The starting design was a helical minibinder of 63 residues, directed at an RNA polymerase sigma-70 region 2 domain-containing protein from Lutibacter.

Target: MNKKPHADNIYIEALLKNDSRVLSKIYENFSHKIVAYVKKNNGNADDAQDIIQETLVTIFHQAKEKNFILTCPFDAYFYLLCKRRWLNELKKRGNNRVTILEDDTSITVEQEQQVEETELFEQQHQLFELKFKELGKKCQELLKTSFKIKSMEKVAEILGVTYGYARKKKSQCLGKLTQLVKSSNKFHQLKEY

Starting binder: MDISFEDIFVQYIIDVLRESPSDDEVDRLIELFESGDLNPEEREELIRELFRIYLKYFNSESQ

Structure prediction before any mutation:
Amino acid sequence: MNKKPHADNIYIEALLKNDSRVLSKIYENFSHKIVAYVKKNNGNADDAQDIIQETLVTIFHQAKEKNFILTCPFDAYFYLLCKRRWLNELKKRGNNRVTILEDDTSITVEQEQQVEETELFEQQHQLFELKFKELGKKCQELLKTSFKIKSMEKVAEILGVTYGYARKKKSQCLGKLTQLVKSSNKFHQLKEY
Amino acid sequence: MDISFEDIFVQYIIDVLRESPSDDEVDRLIELFESGDLNPEEREELIRELFRIYLKYFNSESQ
């Protein structure tokens, strides 16, 4: 059975490039679930930050040295590694009597839904950016201008076209963009969450 | 006046919702967002709500 590369390999590629913007997004989008897990399991926020940092280093080495290709969502992979690393740290700190919560009930349904929604927003944003850049330059300029300036009369004036042309073209460009997003395999995978 | 790609994405969501069959509640949420009276936390929560509606719109078209 062939394992297909997941669209989230963009995070792996960004780690290889030391892209600080993507690292910040990883912390913003994925950290709260790990912080909650660590706090419920005998840790604190500083412990969670250490686990997150160490796990990112591990993923970096996997990608650099082993040609690692992610075949599942990054959040699921990242969370699993963080959870395993924290459980190992607890074993190093304590004896056999440390209670380790292995049940998924330590994560509330509401927390899971919030994590999933945040991740979905960011992934749809990344899909949008990719598809927006696939538009022709005239569509990109028209849409960007129309998003800044609410008056389509002013948009037309800035772009040197008639009002009627600007309105019709905006509708066509938005329709093309929506179809590019909607037809993407990545959109269908993300939408099913 | 440059607009970030994240702000472009939010405006795209709003424009898609405006061109869909409208719901009075959706129109009200858009007006609230555009009023500029929201603190950063309120703004983020409203963006999330508009995004949920955006996804539901596409789910209804998939049937």

No experiments were used: all structures and binding effects are computational predictions.

Binder helix 1 laid F5, I8, F9 and Y12 around target F128, while D15 formed a salt bridge with target K170. From helix 3, I47, F51 and L55 covered target L120 and F121, and F58 reached target F187. Throughout, substituted residues are the binder's and their contact partners are the target's.

## Round 1

F9L and E19V altered helix 1, where F9 lay against target F121, Q124, H125 and F128, and E19 against L174. The variant was predicted to bind far less avidly than the starting design. No reliable pose emerged. Leucine may have underfilled the ring's site, though E19V could also have contributed.

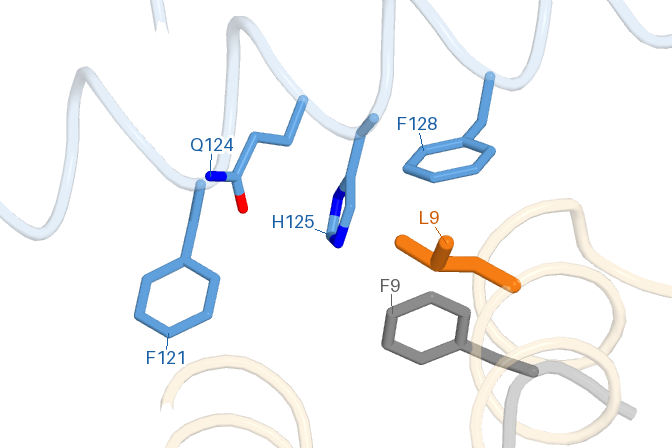
F9L beside target F121, Q124, H125 and F128, with the old side chain gray, the new one orange and target residues blue. In every panel, a dashed line is a polar contact in that particular model; the text follows the consensus of the predictions, so the two can differ.

## Round 2

F5T and F51G replaced two rings: F5 contacted target F128, E129, F132 and K133, and F51 covered L120, F121 and Q124. The change seemed to hurt predicted binding. T5 hydrogen-bonded to H125 and E129, while G51 only grazed Q124. The polar bonds probably could not repay the lost hydrophobic burial.

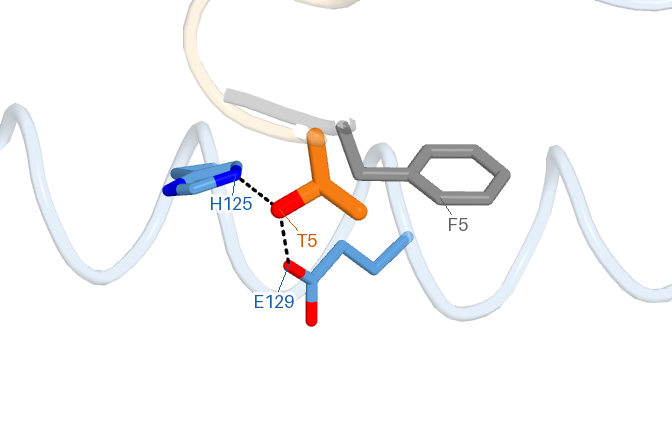
F5T with target H125 and E129.

## Round 3

I3R and E6W changed residues resting on target K148 and H125, respectively. Predicted binding strength shrank. W6 spread across K66, F121 and H125, but R3 left K148 and scarcely reached E65. Arginine may have been unwelcome beside a lysine, offsetting any benefit from the tryptophan.

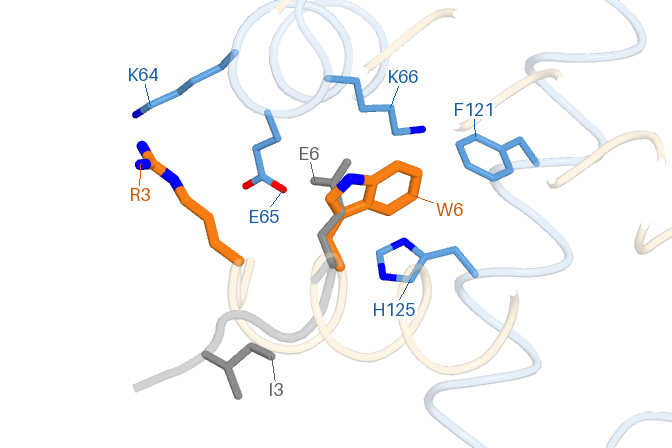
E6W and I3R with target K64, E65, K66, F121 and H125.

## Round 4

F5W came with R48H and E61D. F5 sat by target F128 and F132, R48 brushed Q114 and T118, and E61 brushed K182. Modelled binding improved, and all three were carried forward.

In a shifted pose, W5 kept the old contacts, added H125 and K144, and hydrogen-bonded to E129. H48 met E117, and D61 stayed marginal. Tryptophan's broader ring and hydrogen-bond donor plausibly suited this partly polar site, although its effect was not isolated.

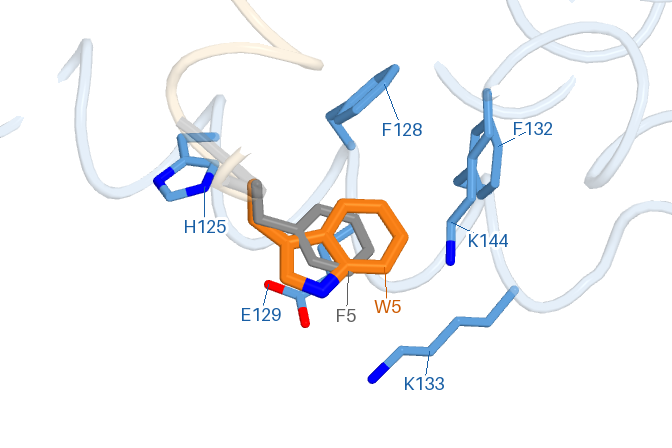
F5W with target H125, F128, E129, F132, K133 and K144.

## Round 5

F51V and N59E altered helix 3, where F51 covered target L120, F121 and Q124, and N59 hydrogen-bonded to K191. This binder underperformed the running best in the predictions. The pose moved, V51 retained only F121, and E59 found no lasting partner despite a charge complementary to lysine. Valine was probably too short to span the patch.

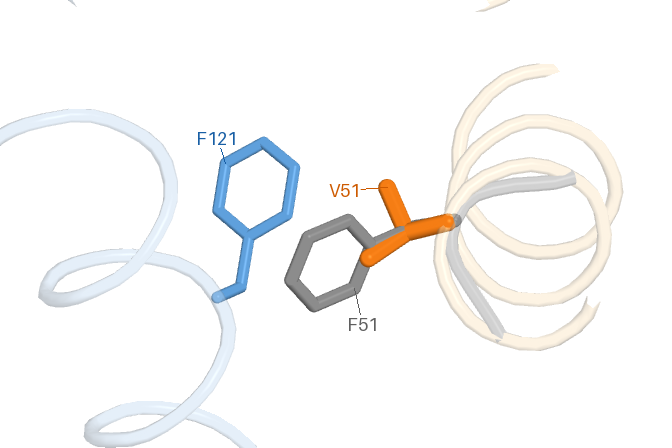
F51V with target F121.

## Round 6

W5S, H48E and F51K removed aromatic side chains from the target's F128/F132 site, E117 and the L120/F121 patch, respectively. The model suggested much lower affinity than before. The binder shifted, with S5 hydrogen-bonding to H125 and E129, E48 losing steady contact, and K51 keeping only F121. As in round 2, polar bonds seemed a poor exchange for buried rings.

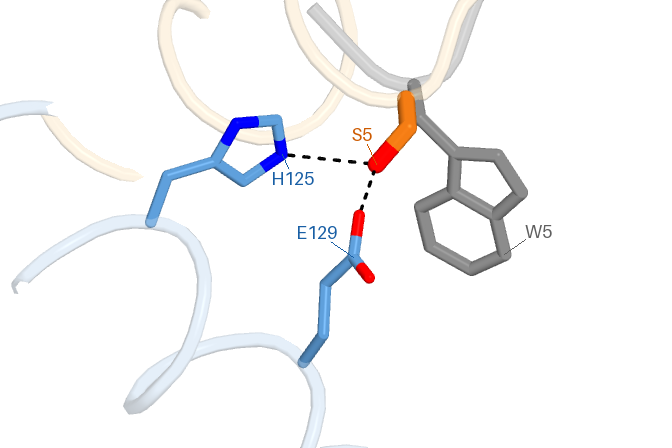
W5S with target H125 and E129.

## Round 7

I8M and L55Q changed I8, which lay against target F128, K144 and F147, and L55, which met L120 and Q124. The variant was predicted to bind more avidly than the running best, and both substitutions were kept.

M8 added F132, while Q55 only skimmed L120. As the pose adjusted, binder L46 reached target L80 and binder E49 paired with target K83. Flexible methionine may have fitted better among the rings, though the repositioning could have mattered too.

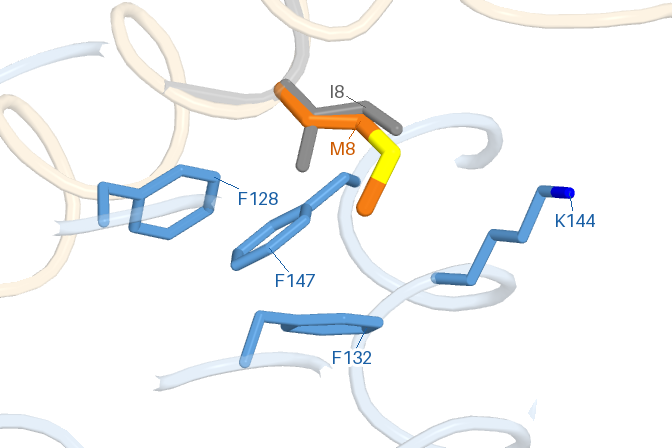
I8M with target F128, F132, K144 and F147.

## Round 8

F9S and E45N removed the ring beside target F121 and F128 and a glutamate that lay on Y77, L81 and R84, forming a salt bridge with the arginine. The change appeared to hurt predicted binding badly. No dependable pose was found. Together with round 1, this suggested that F9 was an anchor, although losing the salt bridge may also have counted.

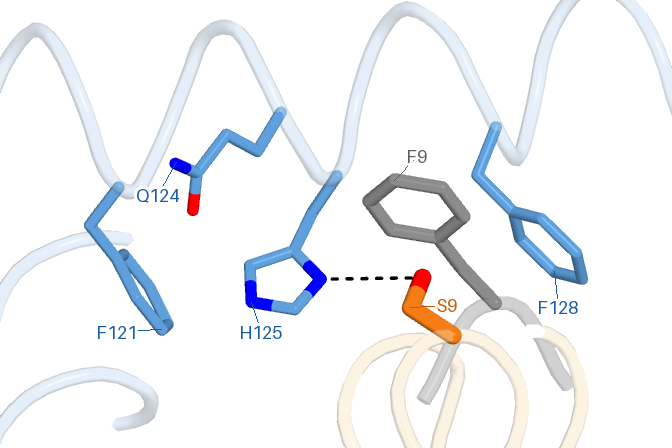
F9S with target F121, Q124, H125 and F128.

## Round 9

F58L and D61Q altered the end of helix 3. F58 touched target T178, V181, K182 and N185, and D61 now had a salt bridge with K182. Computed binding strength grew, and both were carried forward.

L58 settled against K182 and F187, Q61 barely reached K182, and binder E19 gained a hydrogen bond to target S171. Leucine may have fitted this corner better, but the contacts did not clearly explain a gain that came with losing a salt bridge.

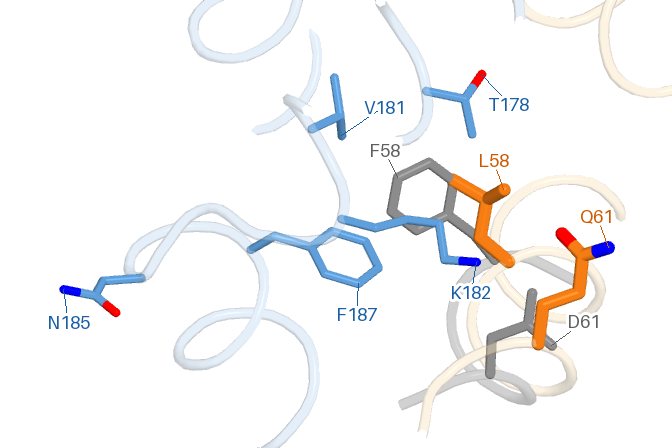
F58L and D61Q with target T178, V181, K182, N185 and F187.

## Round 10

I3E, F51I and R52W came together. I3 contacted target K144, F147 and K148, F51 held the L120/F121 patch, and R52 lay on L87 near the like-charged K83. Predicted binding deteriorated sharply.

E3 kept only K148, I51 lost Q124, and W52 hardly touched L120. The pose shifted, and binder loop residues D37 and N39 lost hydrogen bonds to target T71 and I69. Reduced nonpolar coverage probably outweighed any relief of charge repulsion.

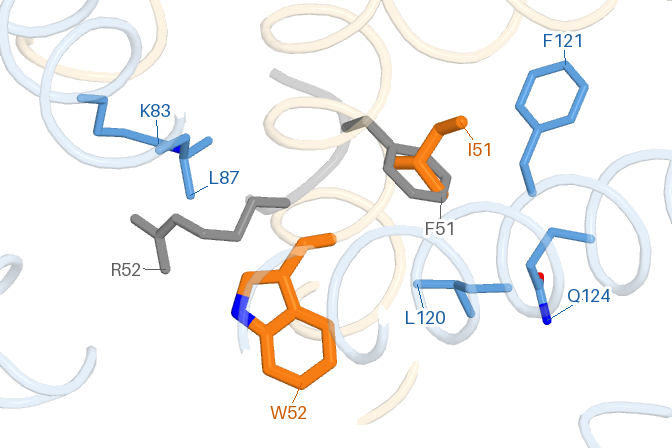
F51I and R52W with target K83, L87, L120, F121 and Q124.

## Round 11

I3F and I47V replaced isoleucines lying against target K144, F147 and K148, and against F121, respectively. The binder was predicted to underperform the running best. F3 lost K144, V47 still met F121, and the loop hydrogen bonds disappeared again. Hydrophobicity alone seemed insufficient, perhaps because shape mattered at one or both sites.

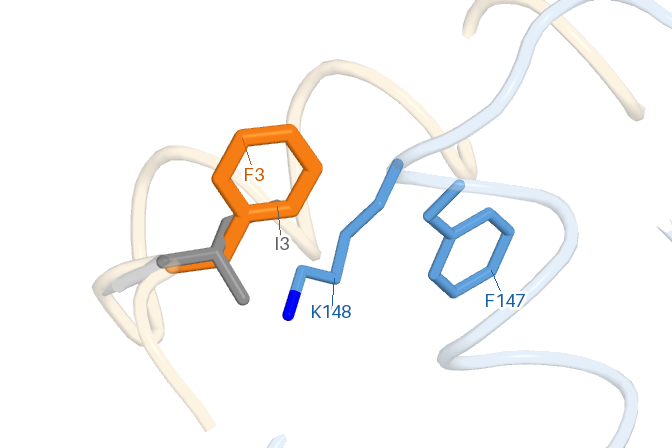
I3F with target F147 and K148.

## Round 12

E34K and L38E changed peripheral residues: E34 grazed target K150, and L38 grazed T71 and C72. The model suggested lower affinity. Neither new side chain held a contact, the pose moved, and the D37 and N39 bonds were lost. L38 may have supported that loop, or K34 may have been repelled by K150.

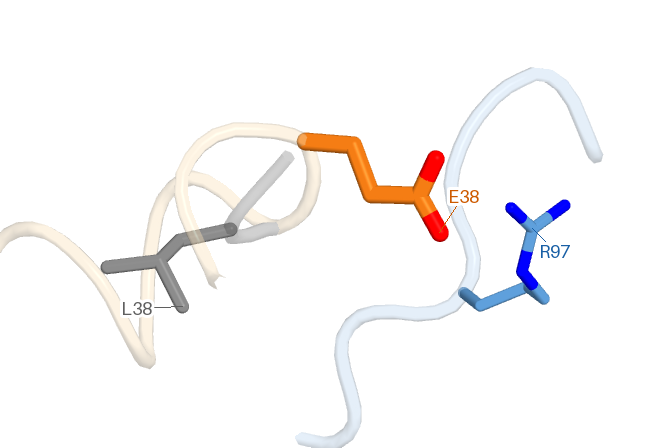
L38E with target R97.

## Round 13

E25M and L58I altered E25, which had a salt bridge with target K83, and L58, which rested on K182 and F187. The variant was expected to bind less avidly than the running best. M25 touched K33, D75 and A76, I58 traded F187 for T178, and the loop bonds were absent. The lost charge pair or isoleucine's different branching could have been responsible.

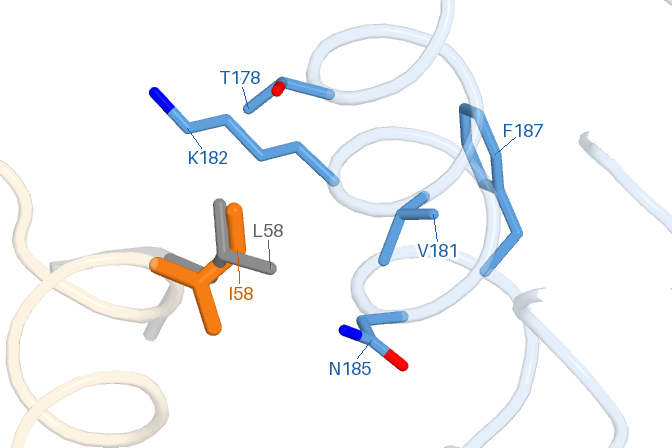
L58I with target T178, V181, K182, N185 and F187.

## Round 14

E19S came with L32I. E19 hydrogen-bonded to target S171 and lay on L174, while L32 lightly touched C72, P73 and A76. The change seemed to weaken modelled binding. Neither replacement made steady contact, and serine probably lacked glutamate's reach.

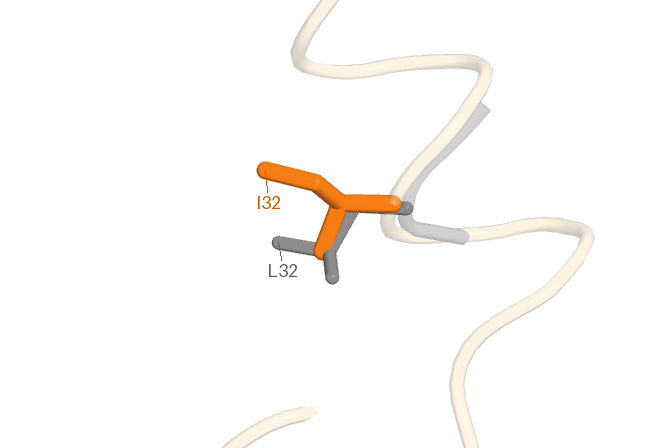
L32I, with no target residue close enough to be drawn.

## Round 15

E6W and Y54R replaced E6, which had a backbone hydrogen bond to target H125, and Y54, which brushed Q124 and V181. Predicted binding strength fell steeply. W6 touched E65, K66, F121 and H125, R54 had no stable partner, and in the shifted pose binder F9 lost target F121. Tryptophan may have crowded the interface, here and in round 3, despite adding contacts.

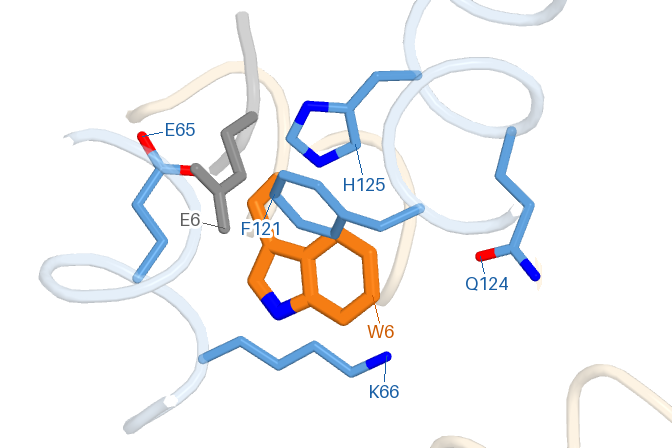
E6W with target E65, K66, F121, Q124 and H125.

## Round 16

D15P, V16Q and E45Y were combined. D15 paired with target K170, V16 grazed T178, and E45 paired with R84 while lying on Y77, L80 and L81. Modelled binding deteriorated greatly, and no convincing pose remained. Proline likely disrupted helix 1, and the substitutions also removed two salt-bridging side chains.

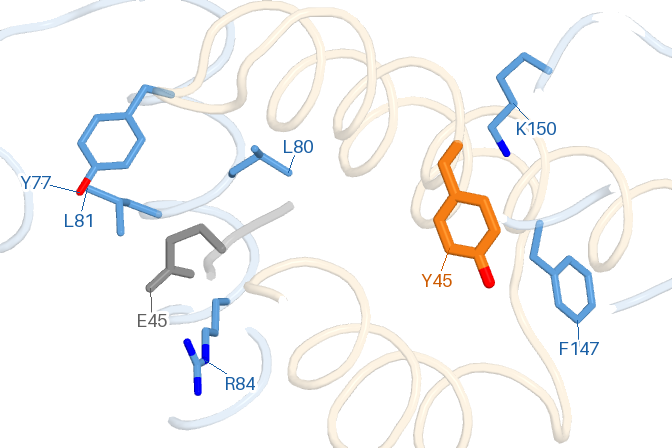
E45Y, laid onto the earlier pose, with target Y77, L80, L81, R84, F147 and K150.

## Round 17

E19D and L46E altered E19, beside target S171 and L174, and L46, which rested on L80. This binder fell far short of the running best in the predictions. The pose shifted, D19 lost S171 and scarcely met L174, and E46 held no contact. Aspartate was probably too short, and a charge poorly suited to L80.

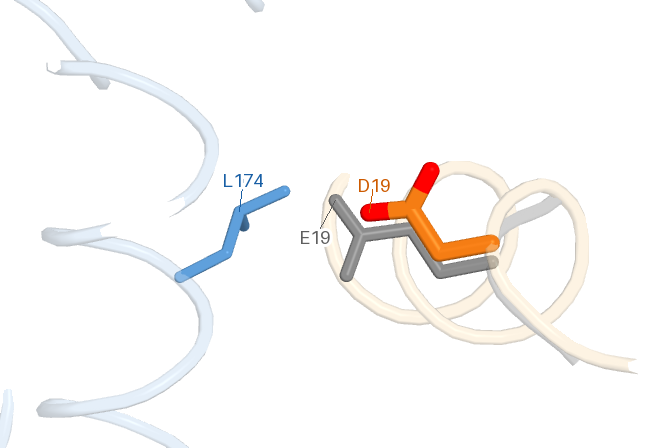
E19D with target L174.

## The final design

The best design overall came from round 9 and carried F5W, I8M, R48H, L55Q, F58L and E61Q. It was predicted to bind far better than the start, with a confidently modelled interface.

Final binder: MDISWEDMFVQYIIDVLRESPSDDEVDRLIELFESGDLNPEEREELIHELFRIYQKYLNSQSQ

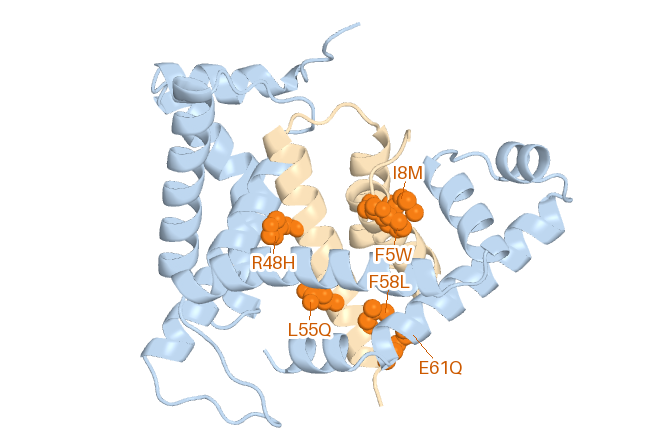
The final complex, target pale blue and binder pale orange, with side chains that differ from the start as orange spheres.

## What the target wants

Because substitutions came in groups, individual preferences remain inferences. The predictions favor aromatic binder residues at 5, 9 and 51: tryptophan against target F128 and F132, and phenylalanines around target F121. Binder Y12, never varied, also lay in this core. Around it, they favor isoleucine at 3, methionine at 8, and leucine at 46 and 58.

At the edges, the predictions favor keeping binder D15, E25 and E45 opposite target K170, K83 and R84, a long glutamate at 19 to reach target S171, and the D37–N39 loop bonded to target I69 and T71. They disfavor smaller or polar replacements for the aromatic anchors, tryptophan at 6, proline within helix 1, and a charge at 46.